Biochemist: How does a nanobody grip a helical surface that mixes greasy side chains with charged ones, covering the former without stranding the latter away from water? Our target is the tRNA threonylcarbamoyladenosine biosynthesis protein TsaB from Wenzhouxiangellaceae.

Target sequence: MIRLALETATEACSVALQINDELLVRRKIAARGHALLLLPWISELLAEASLDYGRLDALVVGRGPGGFTSLRIGLGVAQGIALARDLPVHPVSSLDALAESQAEDIDSPHLLALLDARMAEVYGACYRATPSGWSRQGEEFLAMPDAITLPQPGPWRAVGPGALRYRDSLSSMFRIEDFVEGWPDATALLRLADRNPAVSAQQLEPTYLRDQVADTGR

Starting nanobody: QVQLVESGGGSVQAGGSLRLSCAASGSIGDLNFMAWFRQAPGKGREGVAVILGETIYRDAVKGRFTISQDNAKNTLYLQMNSLKPEDTAMYYCAALNLEDLANYNIDERNGFYWGQGTQVTVSS

Computed backbone of the complex, before any changes:
Amino acid sequence: MIRLALETATEACSVALQINDELLVRRKIAARGHALLLLPWISELLAEASLDYGRLDALVVGRGPGGFTSLRIGLGVAQGIALARDLPVHPVSSLDALAESQAEDIDSPHLLALLDARMAEVYGACYRATPSGWSRQGEEFLAMPDAITLPQPGPWRAVGPGALRYRDSLSSMFRIEDFVEGWPDATALLRLADRNPAVSAQQLEPTYLRDQVADTGR
Amino acid sequence: QVQLVESGGGSVQAGGSLRLSCAASGSIGDLNFMAWFRQAPGKGREGVAVILGETIYRDAVKGRFTISQDNAKNTLYLQMNSLKPEDTAMYYCAALNLEDLANYNIDERNGFYWGQGTQVTVSS
């Protein structure tokens, strides 16, 4: 099973190539110009593995929520490859991928994953610990920190740039014992792929929780 | 904004050759991803050949078709040799300009620019 994963919902840009049980990865935090990184990274990983695009079995892509421009870049590249090679694509929540960054060190019954959505808002989702990792509870949301409703009183761990940015507000409202850095990541996408049914390249769409069209960089 | 115009389609006997051209015009940044797609009657659109740092071909055309690009002219070519009746289709040029996506110049769901198509008909 040879799969290529792209995660571009945040300033953490990553690509991972899975070759059966092996992984090759490229990642950069605080990436600028995701477009300039993705295509060279894919080419490098395929070359390192002595593979070409014809050997891919599937794509896995972070479908958001996240940065509008960066998501379109990642999804556009994934769609292009998938259309050219008739590849199935597994769309994976970028919030689920963020939660998966905390799957090896589960020491809290609840996890709050938060991405910075700008305009004093966050993209978020709540998770419950299970024997197999983190299970999402309820819907993904877009909210101001003081409008967040948690399904349990606590204790919680909070992960991600949204959690760190609004730590003081969140601490004053909720029983959160730990605030940790984390990012959605292409290797997390690969671990979550089989739990997310594949779609065709034509059906691939980002999750836009904000209903305004061009909200970034205007 | 990028406008794509295909040319070079036509009718040919099996075993023949055609060369398709796709000229990009309008407000043009560097093109990062250019491709040829095709659609036969009653079928879905399928990728034929893609330039994505390297060339990628559909298995059915590999060895017969050659994609190339002239960056100075912003023109994409598809050289089609040893044509078969099953190559009969409307051929479309497509492009993805990642800088235009970053600058919000594209208001498309998937971010691709598409041409109008050029018909290729291969008779047995």

Structural biologist: The structures, and every verdict on whether binding rises, falls or holds, are computed rather than measured. Numbering runs sequentially along each chain, not by an antibody scheme. Each round modifies the best design so far, called the reference.

Biochemist: What do L101E and E108W in CDR3 do?

Structural biologist: They are predicted to strengthen binding, and both enter the reference. The starting nanobody has no reliable placement for comparison. Now W108 lies against target F68 and Y208, while E101 only grazes target R32 and G33. Aromatic packing plausibly helps, though the substitutions' effects cannot be separated.

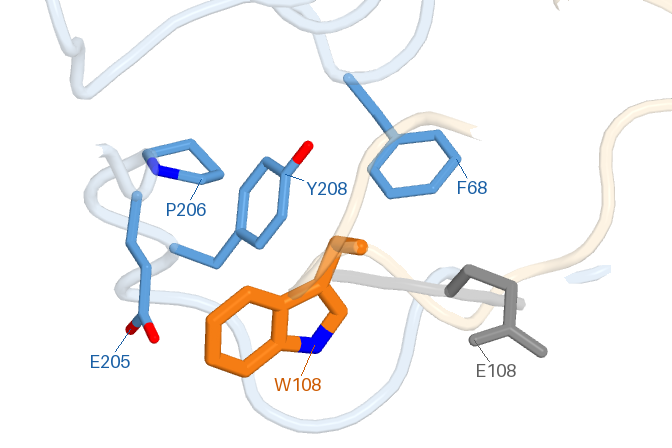
E108W near target F68, E205, P206 and Y208, with the old binder overlaid on the new pose, the old side chain gray, the new orange and target residues blue. These views use one predicted model apiece and draw its polar contacts as dashes; the text goes by what most predictions agree on, which may be fewer bonds.

Biochemist: And R58Q in CDR2 with N105A in CDR3?

Structural biologist: Predicted binding is weaker, so the reference stands. R58 hydrogen-bonds to the backbone of target L83, whereas N105 has no consistent partner. The shorter glutamine might not reach that backbone, but the variant's placement is too uncertain to tell.

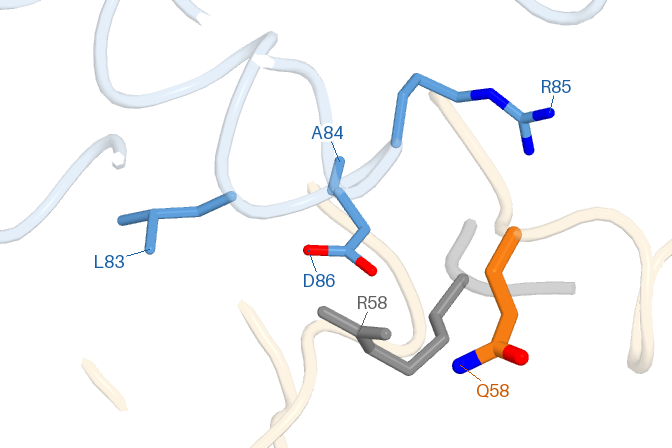
R58Q beside target L83, A84, R85 and D86.

Biochemist: What about L98Q and F112L, both in CDR3?

Structural biologist: That pair is predicted to be severely damaging and is dropped. In the reference, L98 nestles against target A35, L39 and I73, and F112 against target G76 and Q79. The variant cannot be placed reliably. Putting a polar amide in leucine's hydrophobic patch is one possible cost.

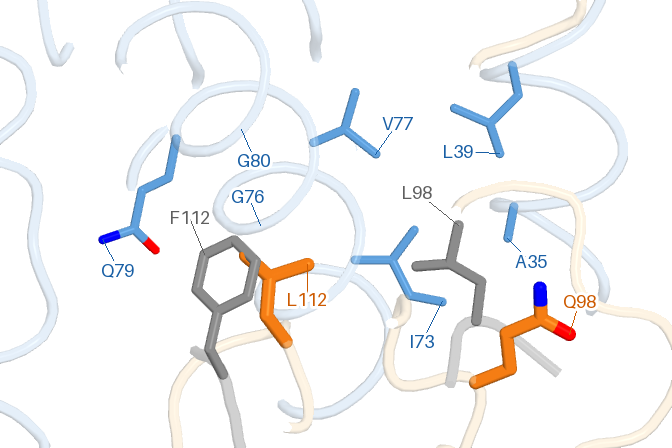
L98Q and F112L among target A35, L39, I73, G76 and Q79.

Biochemist: How do D59W in CDR2 and F112T fare?

Structural biologist: Predicted binding is much weaker, and neither stays. D59 forms a salt bridge with target R85, which neutral tryptophan cannot replace. Threonine also removes the ring resting on target G76 and Q79. Without a dependable structure of the variant, either could be responsible.

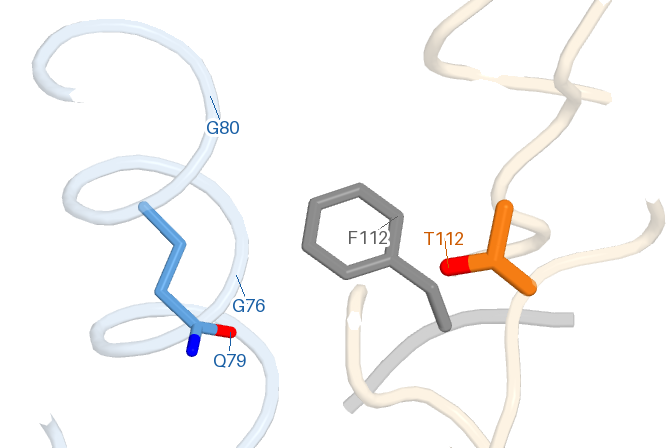
F112T with target G76, Q79 and G80.

Biochemist: What follows from L52V in CDR2 and Y104F in CDR3?

Structural biologist: They are predicted to weaken binding, leaving the reference unchanged. L52 meets target L39, V77 and I81, and Y104 touches target T69. Valine may fall short of that hydrophobic cluster, and phenylalanine lacks tyrosine's hydroxyl, but the new arrangement is unresolved.

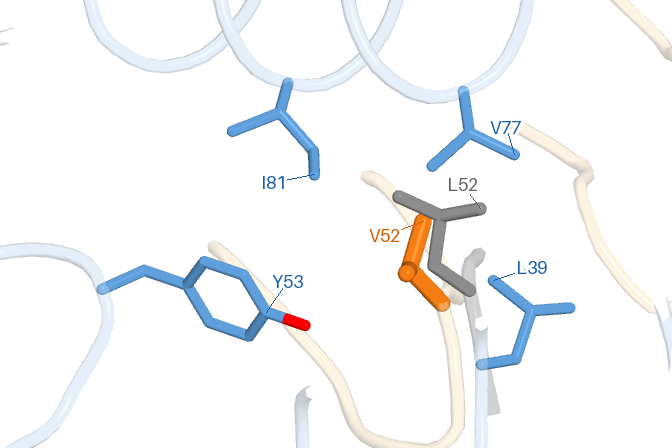
L52V near target L39, Y53, V77 and I81.

Biochemist: Suppose R58M accompanies D59W?

Structural biologist: The combination is predicted to weaken binding greatly and is set aside. Neither new side chain can reproduce the old polar link, R58's to the target L83 backbone or D59's to target R85. No trustworthy pose emerges, but I infer that this edge of the site prefers polar partners.

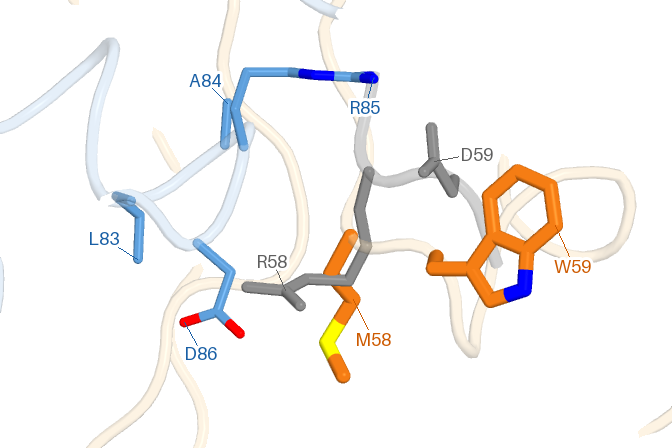
R58M and D59W alongside target L83, A84, R85 and D86.

Biochemist: And L96I with L98V in CDR3?

Structural biologist: These are predicted to be damaging, so both leucines remain. L96 only brushes target R72, I73 and G76, while L98 sits against target A35, L39 and I73. The replacements stay hydrophobic but branch nearer the backbone, so shape may matter, although the variant's contacts are uncertain.

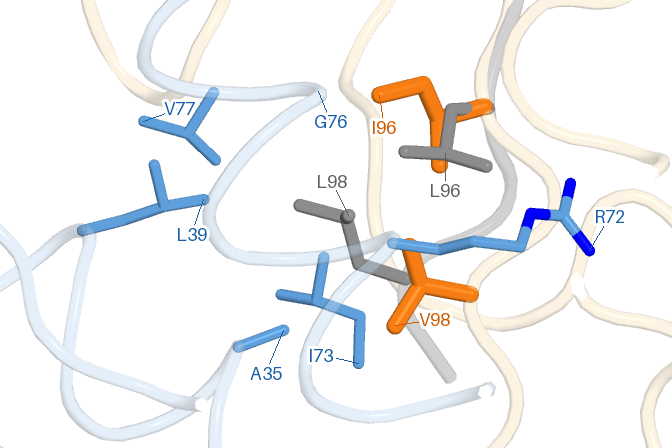
L98V and L96I, overlaid on the earlier design's pose, with target A35, L39, R72, I73 and G76.

Biochemist: What does a round with A102V and I106F in CDR3 give?

Structural biologist: Predicted binding is stronger, and this becomes the reference. Position 102 makes no lasting contact before or after. I106 has none either, but F106 reaches target F68, R72, P206 and Y208, while binder W108 relinquishes F68. The added ring probably suits this largely aromatic patch, though valine could contribute indirectly.

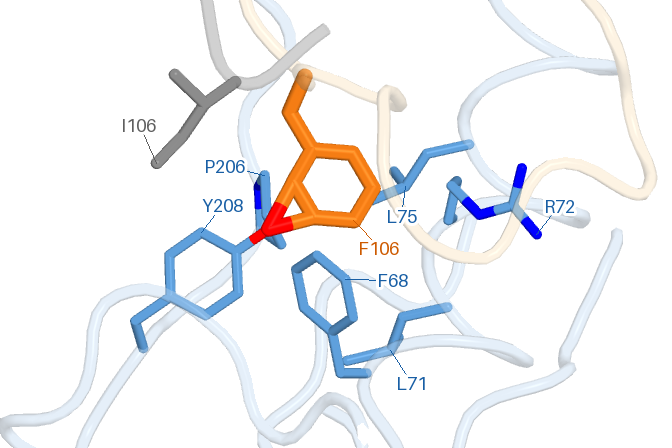
I106F with target F68, R72, P206 and Y208, the old binder overlaid on the new pose.

Biochemist: How about L31S in CDR1 together with D59W?

Structural biologist: They are predicted to be very damaging and are discarded. L31 covers target A35 and L36, a job ill suited to small, polar serine, and the charge pairing with target R85 is removed again. The variant has no credible placement. D59W recurs in large predicted losses, but never alone.

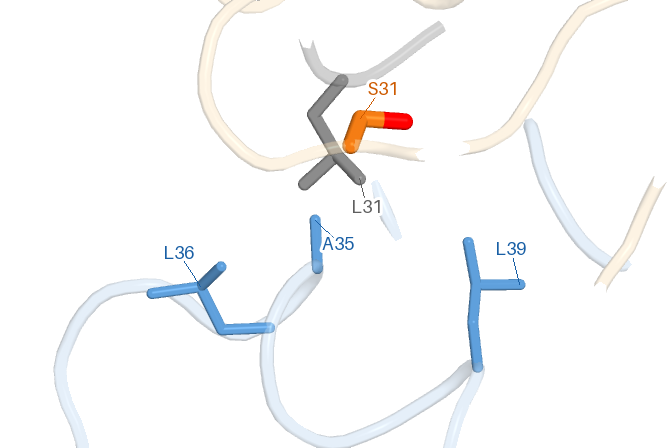
L31S beside target A35, L36 and L39.

Biochemist: What happens with D107L and F112Q in CDR3?

Structural biologist: They are predicted to be highly advantageous and join the reference. D107 has no stable contact, whereas L107 hydrogen-bonds through its backbone to target Q79. F112, by now resting on target L83, becomes a glutamine with no regular partner.

The nanobody also shifts. Its G47 gains a backbone-to-backbone hydrogen bond with target L83, its E99 bonds to the backbone of target A35, and its L52 trades target I81 for G80. Binder L31 leaves target L36. The benefit may come from this reseating more than from either new side chain's own contacts.

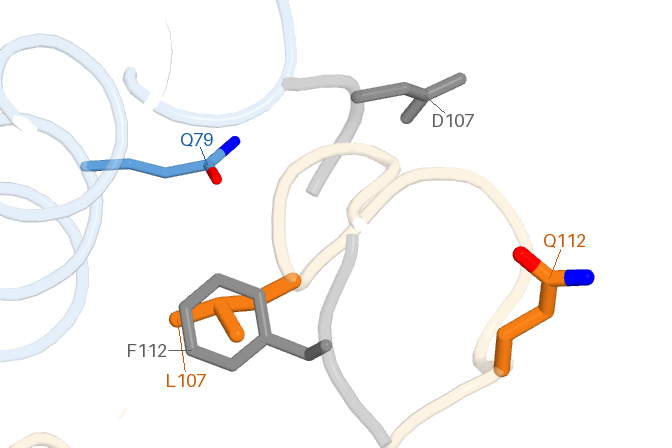
D107L and F112Q with target Q79, the old binder overlaid on the new pose.

Biochemist: And T55P in CDR2 with L98M?

Structural biologist: Predicted binding is far weaker, so the reference holds. L98 now only skims target I73, G76 and V77, while M98 contacts G76 and bonds through its backbone to target R72. Position 55 stays unengaged. Despite other gains, including a salt bridge from binder K62 to target D52, binder R45, G47 and E54 lose their hydrogen bonds to target Q202, L83 and S43, respectively. Those losses may dominate.

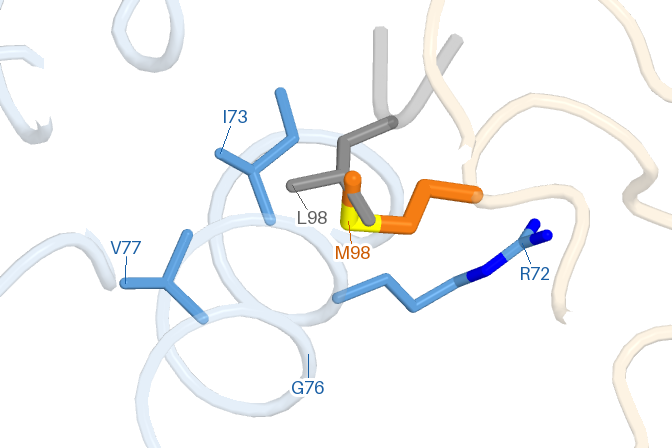
L98M among target R72, I73, G76 and V77.

Biochemist: What of E101D and Y104M?

Structural biologist: They are predicted to be tolerated, with binding about level, and are not carried forward. E101 lightly touches target R72, and D101 makes a backbone hydrogen bond to it. Methionine leans on R72 as tyrosine does, suggesting that this contact needs no ring.

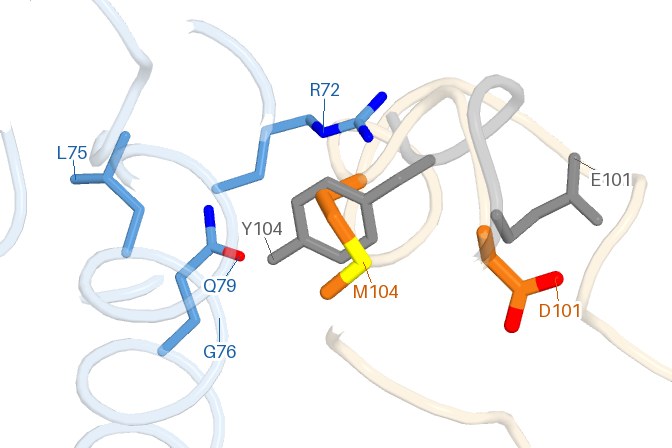
Y104M and E101D near target R72, L75, G76 and Q79.

Biochemist: How does CDR2 respond to E54A plus T55P?

Structural biologist: The pair is predicted to weaken binding sharply and is not kept. E54 hydrogen-bonds to target S43 and lies against S43 and Y53, and alanine does neither. Binder G47 also loses its bond to target L83, and binder E99 its packing with target I73. Proline has no steady contact but might distort the loop.

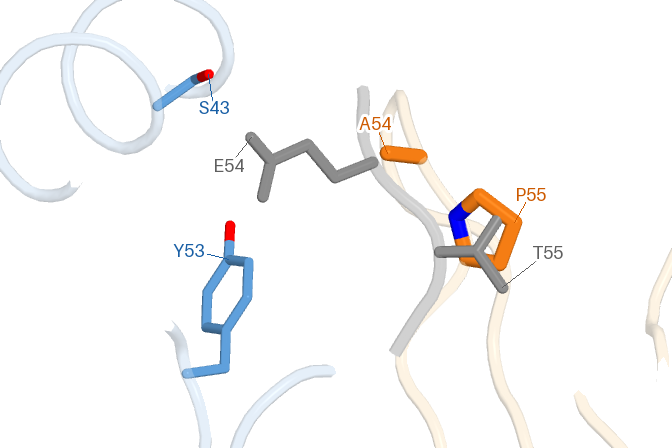
E54A and T55P with target S43 and Y53.

Biochemist: And N32D in CDR1 with I56V in CDR2?

Structural biologist: Much weaker binding is predicted, so neither is adopted. Position 32 is marginal to the interface either way. I56 spans target Y53, A84 and R85, and the smaller valine misses A84. The nanobody moves, gaining packing through its F33 but losing hydrogen bonds from its E54 and E99 to target S43 and A35, apparently a poor exchange.

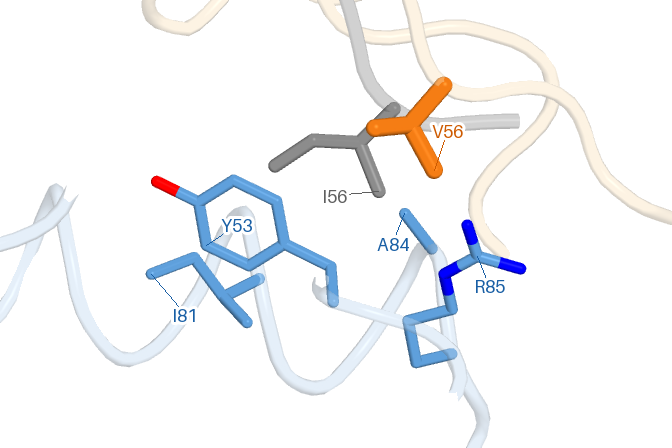
I56V beside target Y53, I81, A84 and R85.

Biochemist: What about T55P with G111F in CDR3?

Structural biologist: This round is predicted to be severely damaging, and the reference is retained. Neither original residue holds the target, and the variant's position is uncertain, so contacts do not explain it. Adding proline or replacing glycine could restrict the loops' shapes.

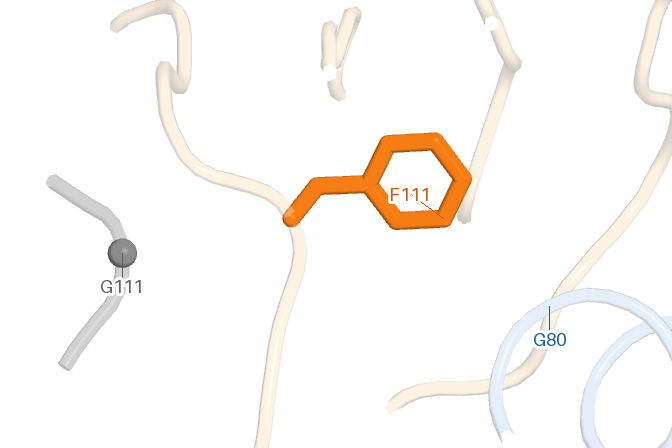
G111F near target G80, with the variant overlaid on the earlier design's pose.

Biochemist: Which design comes out best overall?

Structural biologist: The one carrying L101E, A102V, I106F, D107L, E108W and F112Q. Its predicted binding is far stronger than the starting nanobody's, and its interface is confidently modelled.

Final sequence: QVQLVESGGGSVQAGGSLRLSCAASGSIGDLNFMAWFRQAPGKGREGVAVILGETIYRDAVKGRFTISQDNAKNTLYLQMNSLKPEDTAMYYCAALNLEDEVNYNFLWRNGQYWGQGTQVTVSS

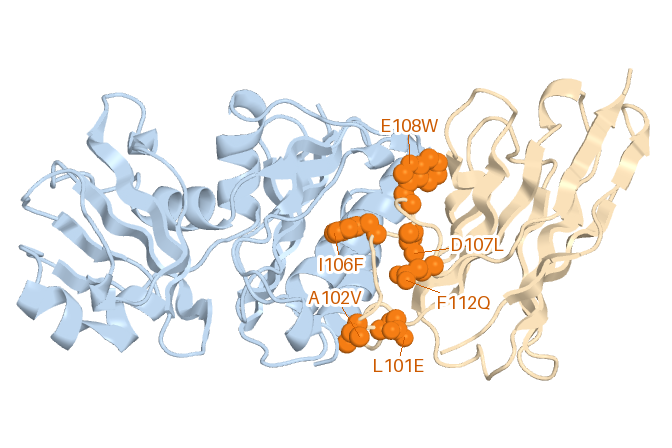
The whole final complex, with the target pale blue, the binder pale orange and side chains that differ from the start as orange spheres.

Biochemist: So what does this target want from a binder?

Structural biologist: The predictions favor a hydrophobic center, with binder F33, F37, V50 and L52 covering target L39, V77, G80, L83 and A84, and binder I56 reaching target Y53, A84 and R85. Around it, they favor charged side chains with specific partners: binder E54 with target S43, R58 with the target L83 backbone, D59 with target R85, and E99 with the target backbone from H34 to L36. Binder R45, G47, Y57 and L107 add hydrogen bonds through their backbones, and position 104 accepts tyrosine or methionine against target R72.

They discourage shortening binder L52 or I56, replacing L98, stripping CDR2's charges and putting proline at 55, although each of those warnings rests on paired substitutions.